# Designing a minibinder against a DUF35 domain-containing protein

The binder covers a patch of β-strands and neighbouring loops on its target, a DUF35 domain-containing protein. The strands offer threonines, small hydrophobic side chains and aromatic rings, while the loops supply histidines and charged groups.

Target sequence: MPIPIVNYLALDPQPHLVAQQCTACKAKVFGRHNACPNCFALDFTEVDVPTTGVLKTFTIVHHDAKGVPVPYCAAVIDCGGMTVMGNIIGVDPDPEIITRGMEVQLKTYSLGNDAEGVEAIGFGFEPV

Starting design, a 64-residue minibinder: SEREELIEKHLDQIREQVRRQPGLPREDLREEAELHVRIVYASEFPGDEDAFRRMMREMEEIVN

Predicted complex (target, then binder):
């Protein structure tokens, strides 16, 4: 039974992200909150985040901690007006391939199994 | 130290990234550089406020 790496990644019925939207100010945030971080109201609704988005900005990281594969492309994606951070995957991390404004789509991938055989699922964004 | 060397490697990468894109608007360069610092802080220096503030300050000098 695969487990998503973050609690705002839903795997069913199809992989997607789930935001909490404040009913008062309409701010959208990821994760569980007792009160809206923008206006302090207490009520939220769940909203699905679109799985396609537009690449806003990115950086290609060539150095990181030991054990972190490099290079990789970290990105900020506009998904229907909500800002989502994730890596660009499915293409080489190359500024001649990856461009601002390109359309991207959410994709999940295996992060491997733990010692109990439980698979971890991460996500990134692949050019459409 | 390893910590200082790693911080400088990332600042050098940001400098090279800016140098390679002379036609990119300053706002876009800043967004890229800030994203880079935030990714590195989360991955390499979680909770190290001094590293974060230093990298942000140096990044601002690079992109301005």
């Amino acid at each position: 039974m695969p487990i998503p790496i973050v609690n705002y990644l839903a795997l069913d019925p199809q992989p997607h992200l789930v935001a909490q939207q404040c009913t008062a100010c309409k701010a959208k945030v990821f994760g569980r909150h007792n009160a809206c971080p923008n206006c302090f109201a207490l009520d939220f609704t769940e909203v699905d985040v679109p799985t396609t988005g537009v690449l806003k900005t990115f950086t290609i990281v060539h150095h990181d901690a030991k054990g972190v594969p490099v290079p990789y492309c970290a990105a900020v994606i506009d998904c229907g007006g909500m800002t989502v951070m994730g890596n660009i995957i499915g293409v080489d991390p190359d500024p001649e391939i990856i461009t601002r404004g390109m359309e991207v789509q959410l994709k999940t991938y295996s992060l491997g199994n733990d010692a109990e055989g439980v698979e971890a699922i991460g996500f990134g964004f692949e050019p459409v | 130290s390893e910590r200082e060397e790693l911080i400088e490697k990332h600042l050098d990468q940001i400098r090279e990234q800016v140098r390679r894109q002379p036609g990119l608007p300053r706002e876009d360069l800043r967004e890229e550089a800030e994203l880079h610092v935030r990714i590195v802080y989360a991955s390499e220096f979680p909770g190290d406020e001094d590293a974060f503030r230093r990298m942000m300050r140096e990044m601002e000098e690079i992109v301005n």

The binder's first helix places K9, H10 and Q13 against target loop residues H62 and H63, and Q17 against target T59. Its second helix lays L35, H36 and I39 across the strands, with D28 and E32 meeting target R100 at one end and S43 and E44 meeting target D64 at the other.

All structures and binding outcomes here come from computation, and none has been measured. Each trial makes one or more substitutions in the running best binder and is compared with it.

## Trial 1: E31W

What does E31W do in the second helix?

Prediction: The variant is expected to be a far weaker binder, so the starting design stays. E31 only grazes target T57 and R100, yet with tryptophan there the binder cannot be placed confidently. A large ring may not fit at this edge of the interface.

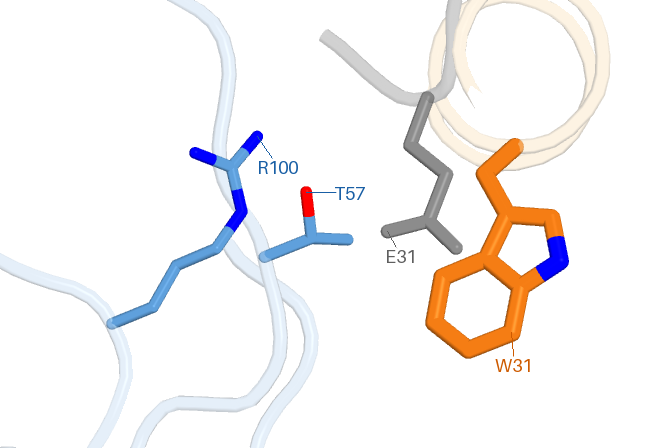
E31W near target T57 and R100, with the old side chain gray, the new one orange and target residues blue. These views use one predicted model apiece and draw its polar contacts as dashes; the text counts only contacts that most of the models share.

## Trial 2: I39V+S43H

How does the design respond to I39V+S43H?

Prediction: It is a better predicted binder and becomes the running best. S43 hydrogen-bonds to target D64; H43 keeps that bond, packs against D64 and adds a hydrogen bond to target Y72. V39 retains isoleucine's contact with target Y72 but not A74, and binder E32 stops packing against target R100. Histidine's longer reach plausibly helps, although this trial cannot separate the substitutions.

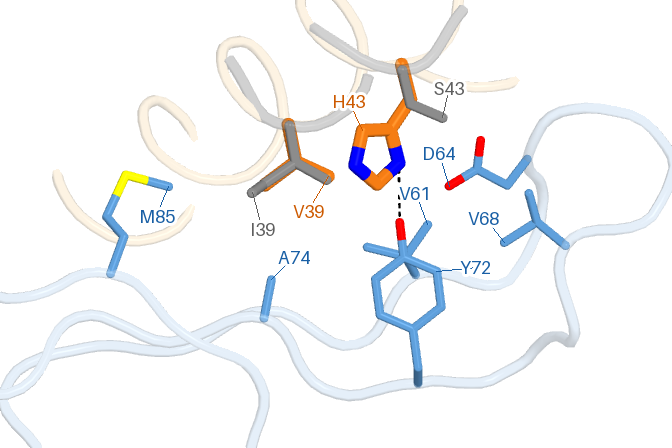
I39V+S43H among target V61, D64, V68, Y72, A74 and M85.

## Trial 3: E31D

What follows from shortening an acidic side chain with E31D?

Prediction: Expected affinity is essentially unchanged, and E31 stays. Aspartate rests against target T57, which glutamate only brushes. This position seems to accept either acid, though not tryptophan, and the added contact brings no evident benefit.

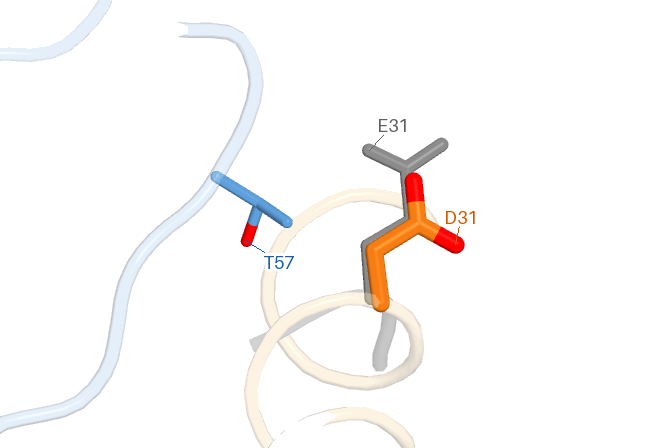
E31D beside target T57.

## Trial 4: H36L+H43Y

What happens when H36L+H43Y replaces two histidines on the second helix?

Prediction: The pair is expected to reduce affinity sharply and is dropped. H36 hydrogen-bonds to target T59 and packs against T59 and V61, while H43 bonds to target D64 and Y72. The variant has no reliable placement. Leucine's side chain cannot hydrogen-bond and tyrosine is longer than histidine, so either could be responsible.

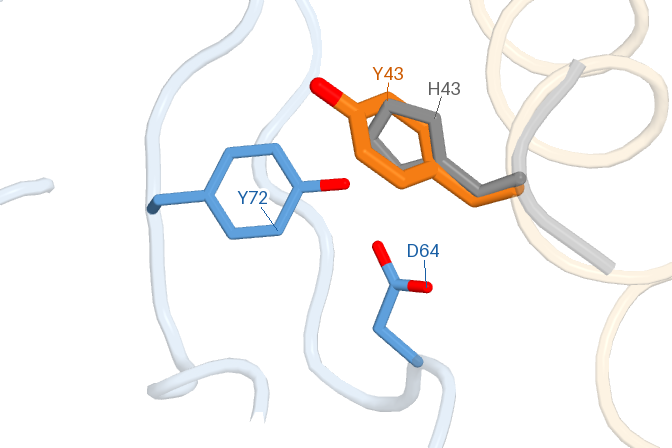
H43Y near target D64 and Y72, with the variant overlaid on the earlier design's pose.

## Trial 5: Q13E

How does Q13E, which adds a negative charge to the first helix, fare?

Prediction: This design is expected to be a stronger binder and is carried forward. Like glutamine, E13 packs against target H62 and bonds to its backbone, but it also hydrogen-bonds to target H63. Binder H43 gains packing against target Y72 as well. A carboxylate probably suits this loop because histidines can donate hydrogen bonds and sometimes carry positive charge.

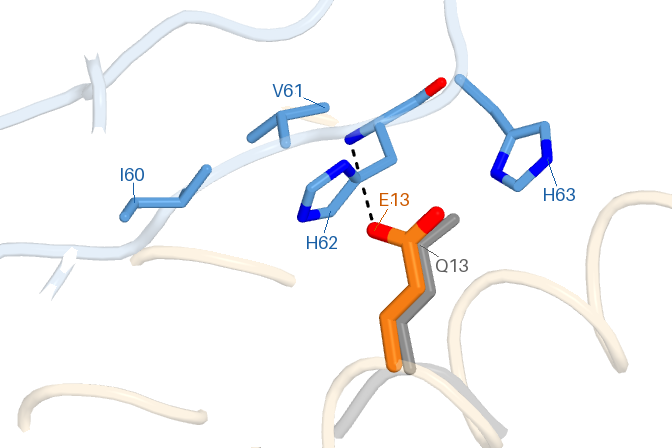
Q13E alongside target I60, V61, H62 and H63.

## Trial 6: H36R

What is the effect of H36R, over the target's strands?

Prediction: The result is a poorer predicted binder, so H36 remains. Arginine bonds to the backbone of target I60 but gives up histidine's contacts with target T59 and V61. Binder E31 and E32 gain strand contacts, while E13 loses its hold on target H62 and D28 loses a hydrogen bond to target R100. The longer side chain appears to shift the interface.

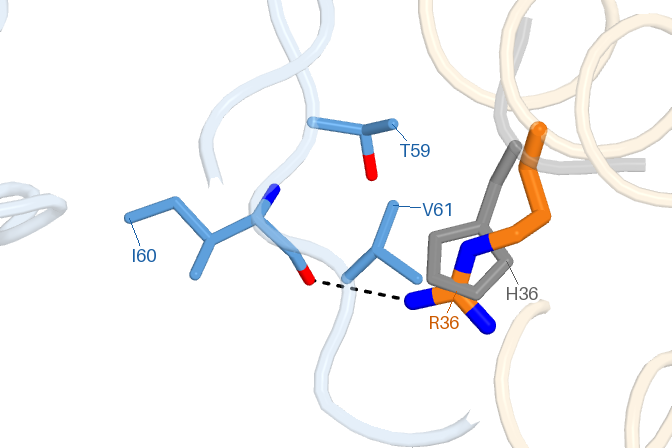
H36R over target T59, I60 and V61.

## Trial 7: E13H+Q17H

What do the histidines of E13H+Q17H do in the first helix?

Prediction: They are expected to reduce affinity greatly, and neither is kept. E13's bonds to target H62 and H63 give way to glancing contacts, and H17 finds no lasting partner where Q17 bonds to target T59. Binder V39 and E44 also lose contacts with target Y72 and A65, respectively. The rings may lack the reach or geometry for the original bonds.

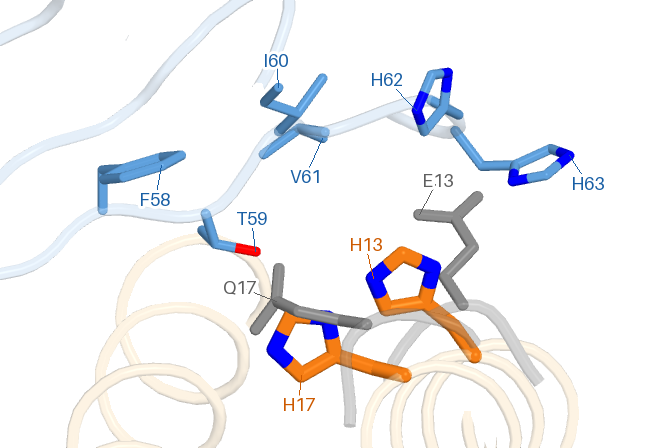
E13H+Q17H along target residues F58 through H63.

## Trial 8: E13H+L24D

How does E13H+L24D, spanning the first helix and the following loop, compare?

Prediction: It is a far poorer predicted binder and is set aside. No dependable arrangement of the complex emerges. L24 only skims target R100, whereas E13 bonds to target H62 and H63. Losing E13 is a plausible cause, as in trial 7, but E13H is not tested alone.

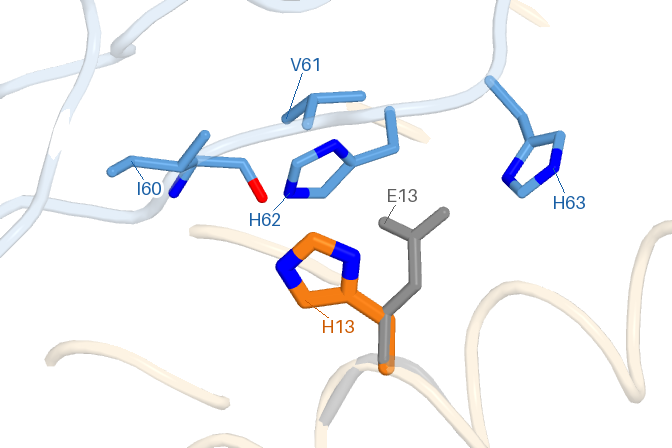
E13H near target I60 through H63, with the variant superimposed on the earlier design's pose.

## Trial 9: V39I

What happens when V39I restores the starting residue?

Prediction: The reversal is expected to give a weaker binder, and V39 stays. In the running best, valine touches both target Y72 and A74. Isoleucine touches only A74, and binder H43 stops packing against target Y72. With H43 present, the smaller residue is favored, perhaps because it leaves room for the rings to meet.

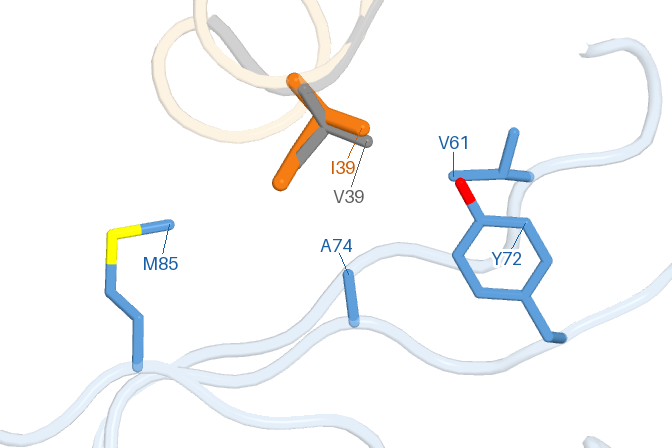
V39I among target V61, Y72, A74 and M85.

## Trial 10: L24W

What does L24W do in the binder's loop?

Prediction: It is expected to reduce affinity, so L24 is retained. Tryptophan lies against target R100, which leucine hardly reaches. Aromatic rings often pair well with arginine, so the contacts do not explain this result.

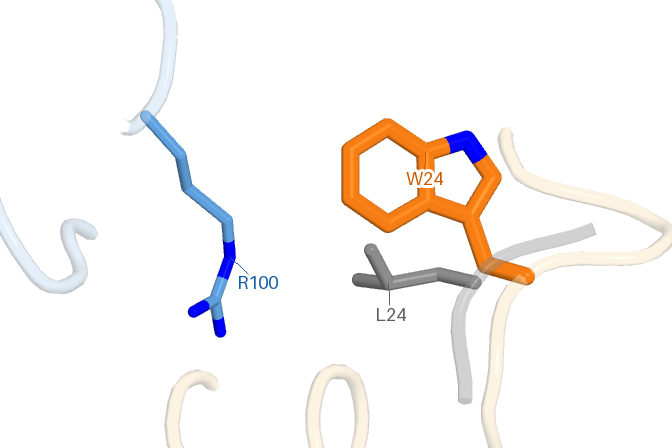
L24W next to target R100.

## Trial 11: D28W

How does D28W, early in the second helix, fare?

Prediction: The variant is a poorer predicted binder and is discarded. D28 meets target R100 through packing, a salt bridge and a backbone hydrogen bond; tryptophan preserves only the packing. Binder E44 also loses its bond to the backbone of target A65. Bulk apparently cannot replace these polar interactions.

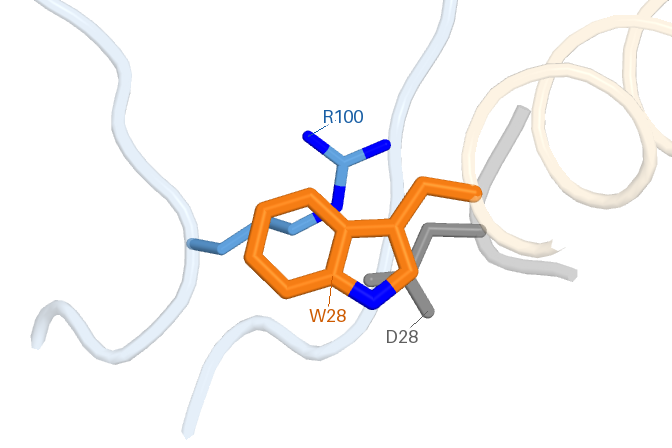
D28W beside target R100.

## Trial 12: R20M

What follows when R20M removes a positive charge from the first helix?

Prediction: The design is expected to be a much weaker binder, and R20 stays. Arginine rests against target P95, while methionine makes no persistent target contact. That loss alone hardly explains so large an effect; arginine's charge may also matter.

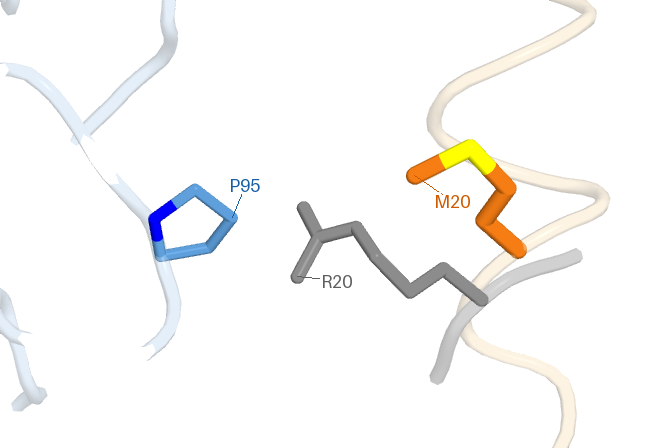
R20M near target P95.

## Trial 13: E13L+H36Y

What is the effect of changing both helices with E13L+H36Y?

Prediction: Together they are expected to reduce affinity severely and are not adopted. The binder's position becomes uncertain. Leucine cannot reproduce E13's side-chain bonds to target H62 and H63, and tyrosine may be too large for H36's place on target T59 and V61. Their separate effects are unknown.

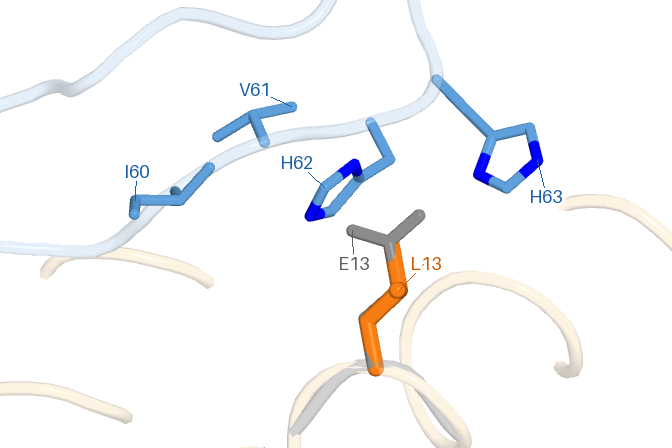
E13L near target I60 through H63, with the variant placed in the earlier design's pose.

## Trial 14: K9I

How does the design respond to K9I in the first helix?

Prediction: K9I is expected to enhance affinity and joins the running best. Both side chains pack against target H63. Elsewhere, binder H43 loses packing against target Y72 and E44 loses its bond to target A65, so the contacts offer no clear explanation. Removing a positive charge beside a histidine may help.

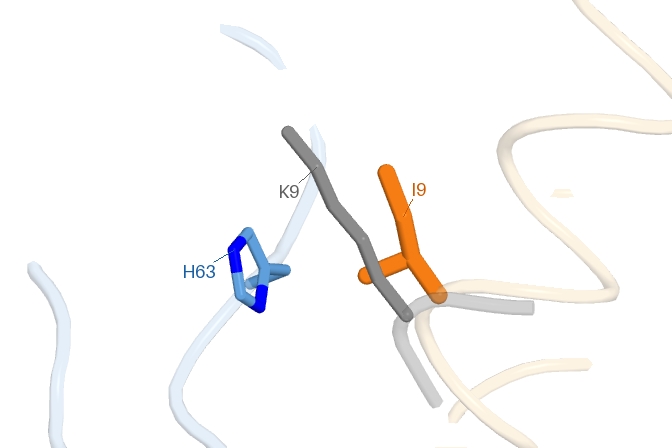
K9I against target H63.

## Trial 15: V39P

What does V39P do within the second helix?

Prediction: It makes a far poorer predicted binder, so valine remains. Proline still touches target Y72, but binder H43 loses its hydrogen bond to that residue, while L35 and E44 gain contacts with target A74 and A65, respectively. Proline lacks the backbone hydrogen used in helical bonding and probably distorts the helix.

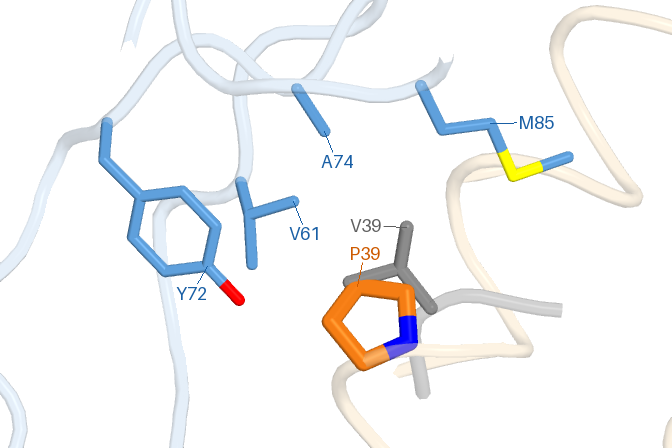
V39P among target V61, Y72, A74 and M85.

## Trial 16: E13R

What happens when E13R reverses a charge on the first helix?

Prediction: The variant is expected to be a far weaker binder and is dropped. E13 packs against and hydrogen-bonds to both target H62 and H63; with arginine, no convincing complex is predicted. This single substitution suggests that the loop prefers a moderately sized acceptor to a long, positive donor.

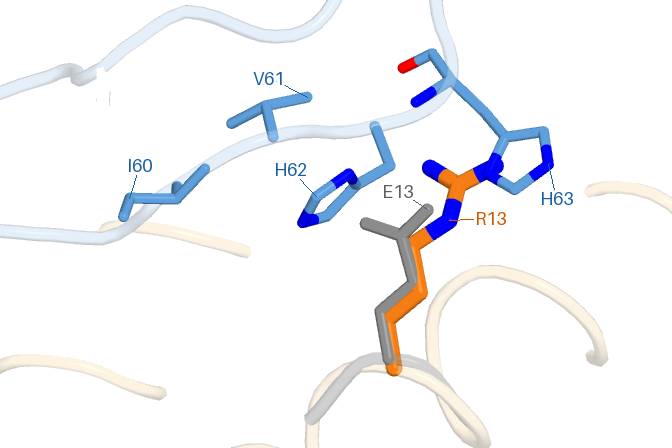
E13R near target I60 through H63, with the variant overlaid on the earlier design's pose.

## Trial 17: E32A

How does E32A, which trims a side chain on the second helix, compare?

Prediction: It is a better predicted binder and becomes the running best. Glutamate's packing and salt bridge with target R100 are replaced by a backbone hydrogen bond between A32 and target T57. Binder V39 no longer packs against target Y72. Small, helix-favoring alanine may let the helix settle closer to the strand.

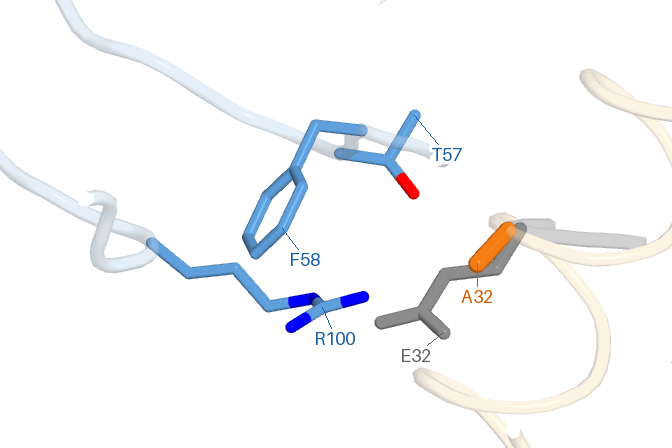
E32A near target T57, F58 and R100.

## Trial 18: D28T+H36M

What follows from D28T+H36M in the second helix?

Prediction: The pair is expected to reduce affinity steeply, and neither is kept. D28 packs against target R100 and H36 against target T59 and V61, but the variant cannot be positioned reliably. Methionine is unlikely to replace histidine's hydrogen bond to target T59, although losing D28's charge could also contribute.

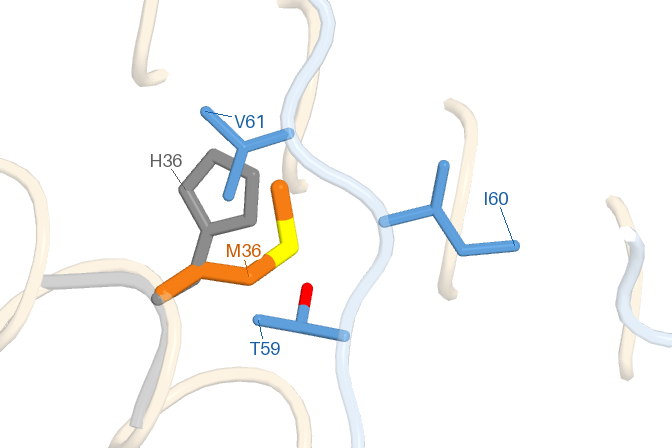
H36M over target T59, I60 and V61, with the variant superimposed on the earlier design's pose.

## Trial 19: L35Y

What does L35Y do in the middle of the interface?

Prediction: This design is expected to be a much weaker binder, so L35 stays. Leucine nestles among target T57, F58, T59, A75 and V76, whereas tyrosine leaves the binding arrangement unresolved. Its larger ring and polar hydroxyl probably do not fit this site.

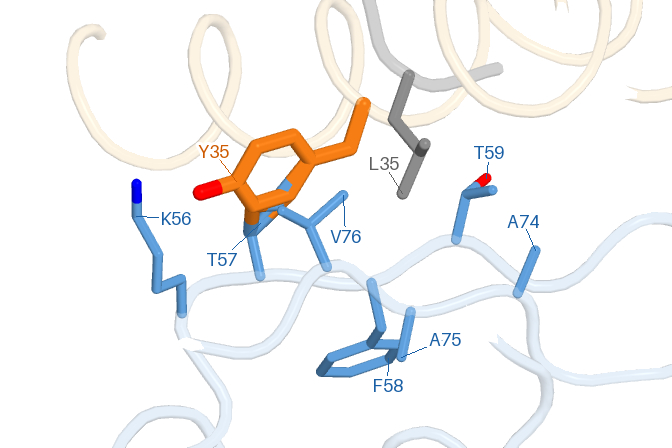
L35Y among target K56 through T59 and A74 through V76.

## The final design

The overall best is the design from trial 17. It carries K9I+Q13E+E32A+I39V+S43H and is a far better predicted binder than the start, with a confidently modelled interface.

Final sequence: SEREELIEIHLDEIREQVRRQPGLPREDLREAAELHVRVVYAHEFPGDEDAFRRMMREMEEIVN

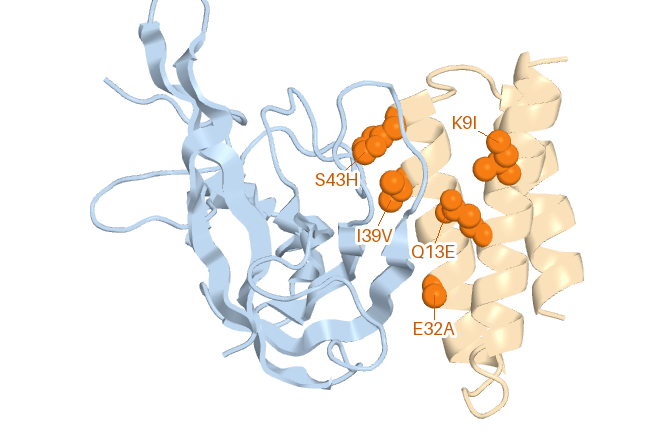
The whole final complex, with the target pale blue, the binder pale orange and side chains that differ from the start as orange spheres.

## What this target wants from a binder

Over the strands, the predictions favor leucine at binder position 35 for close packing and histidine at 36 to bond with target T59 and cover V61. Nearby they favor small side chains: alanine at 32 and valine at 39.

Toward the target's histidine loop, they favor glutamate at binder position 13 to bond with target H62 and H63, and isoleucine over lysine at 9. Binder H43 links target D64 and Y72, and Q17 bonds to target T59 and I60, though neither is tested alone. At the other end, they favor keeping binder R20, along with L24 and the acidic D28 beside target R100.

The predictions argue against large aromatics at binder positions 24, 28, 31 and 35, arginine at 13 or 36, and proline at 39. Overall, they favor side chains that fit closely and place their hydrogen bonds well over those that merely add bulk.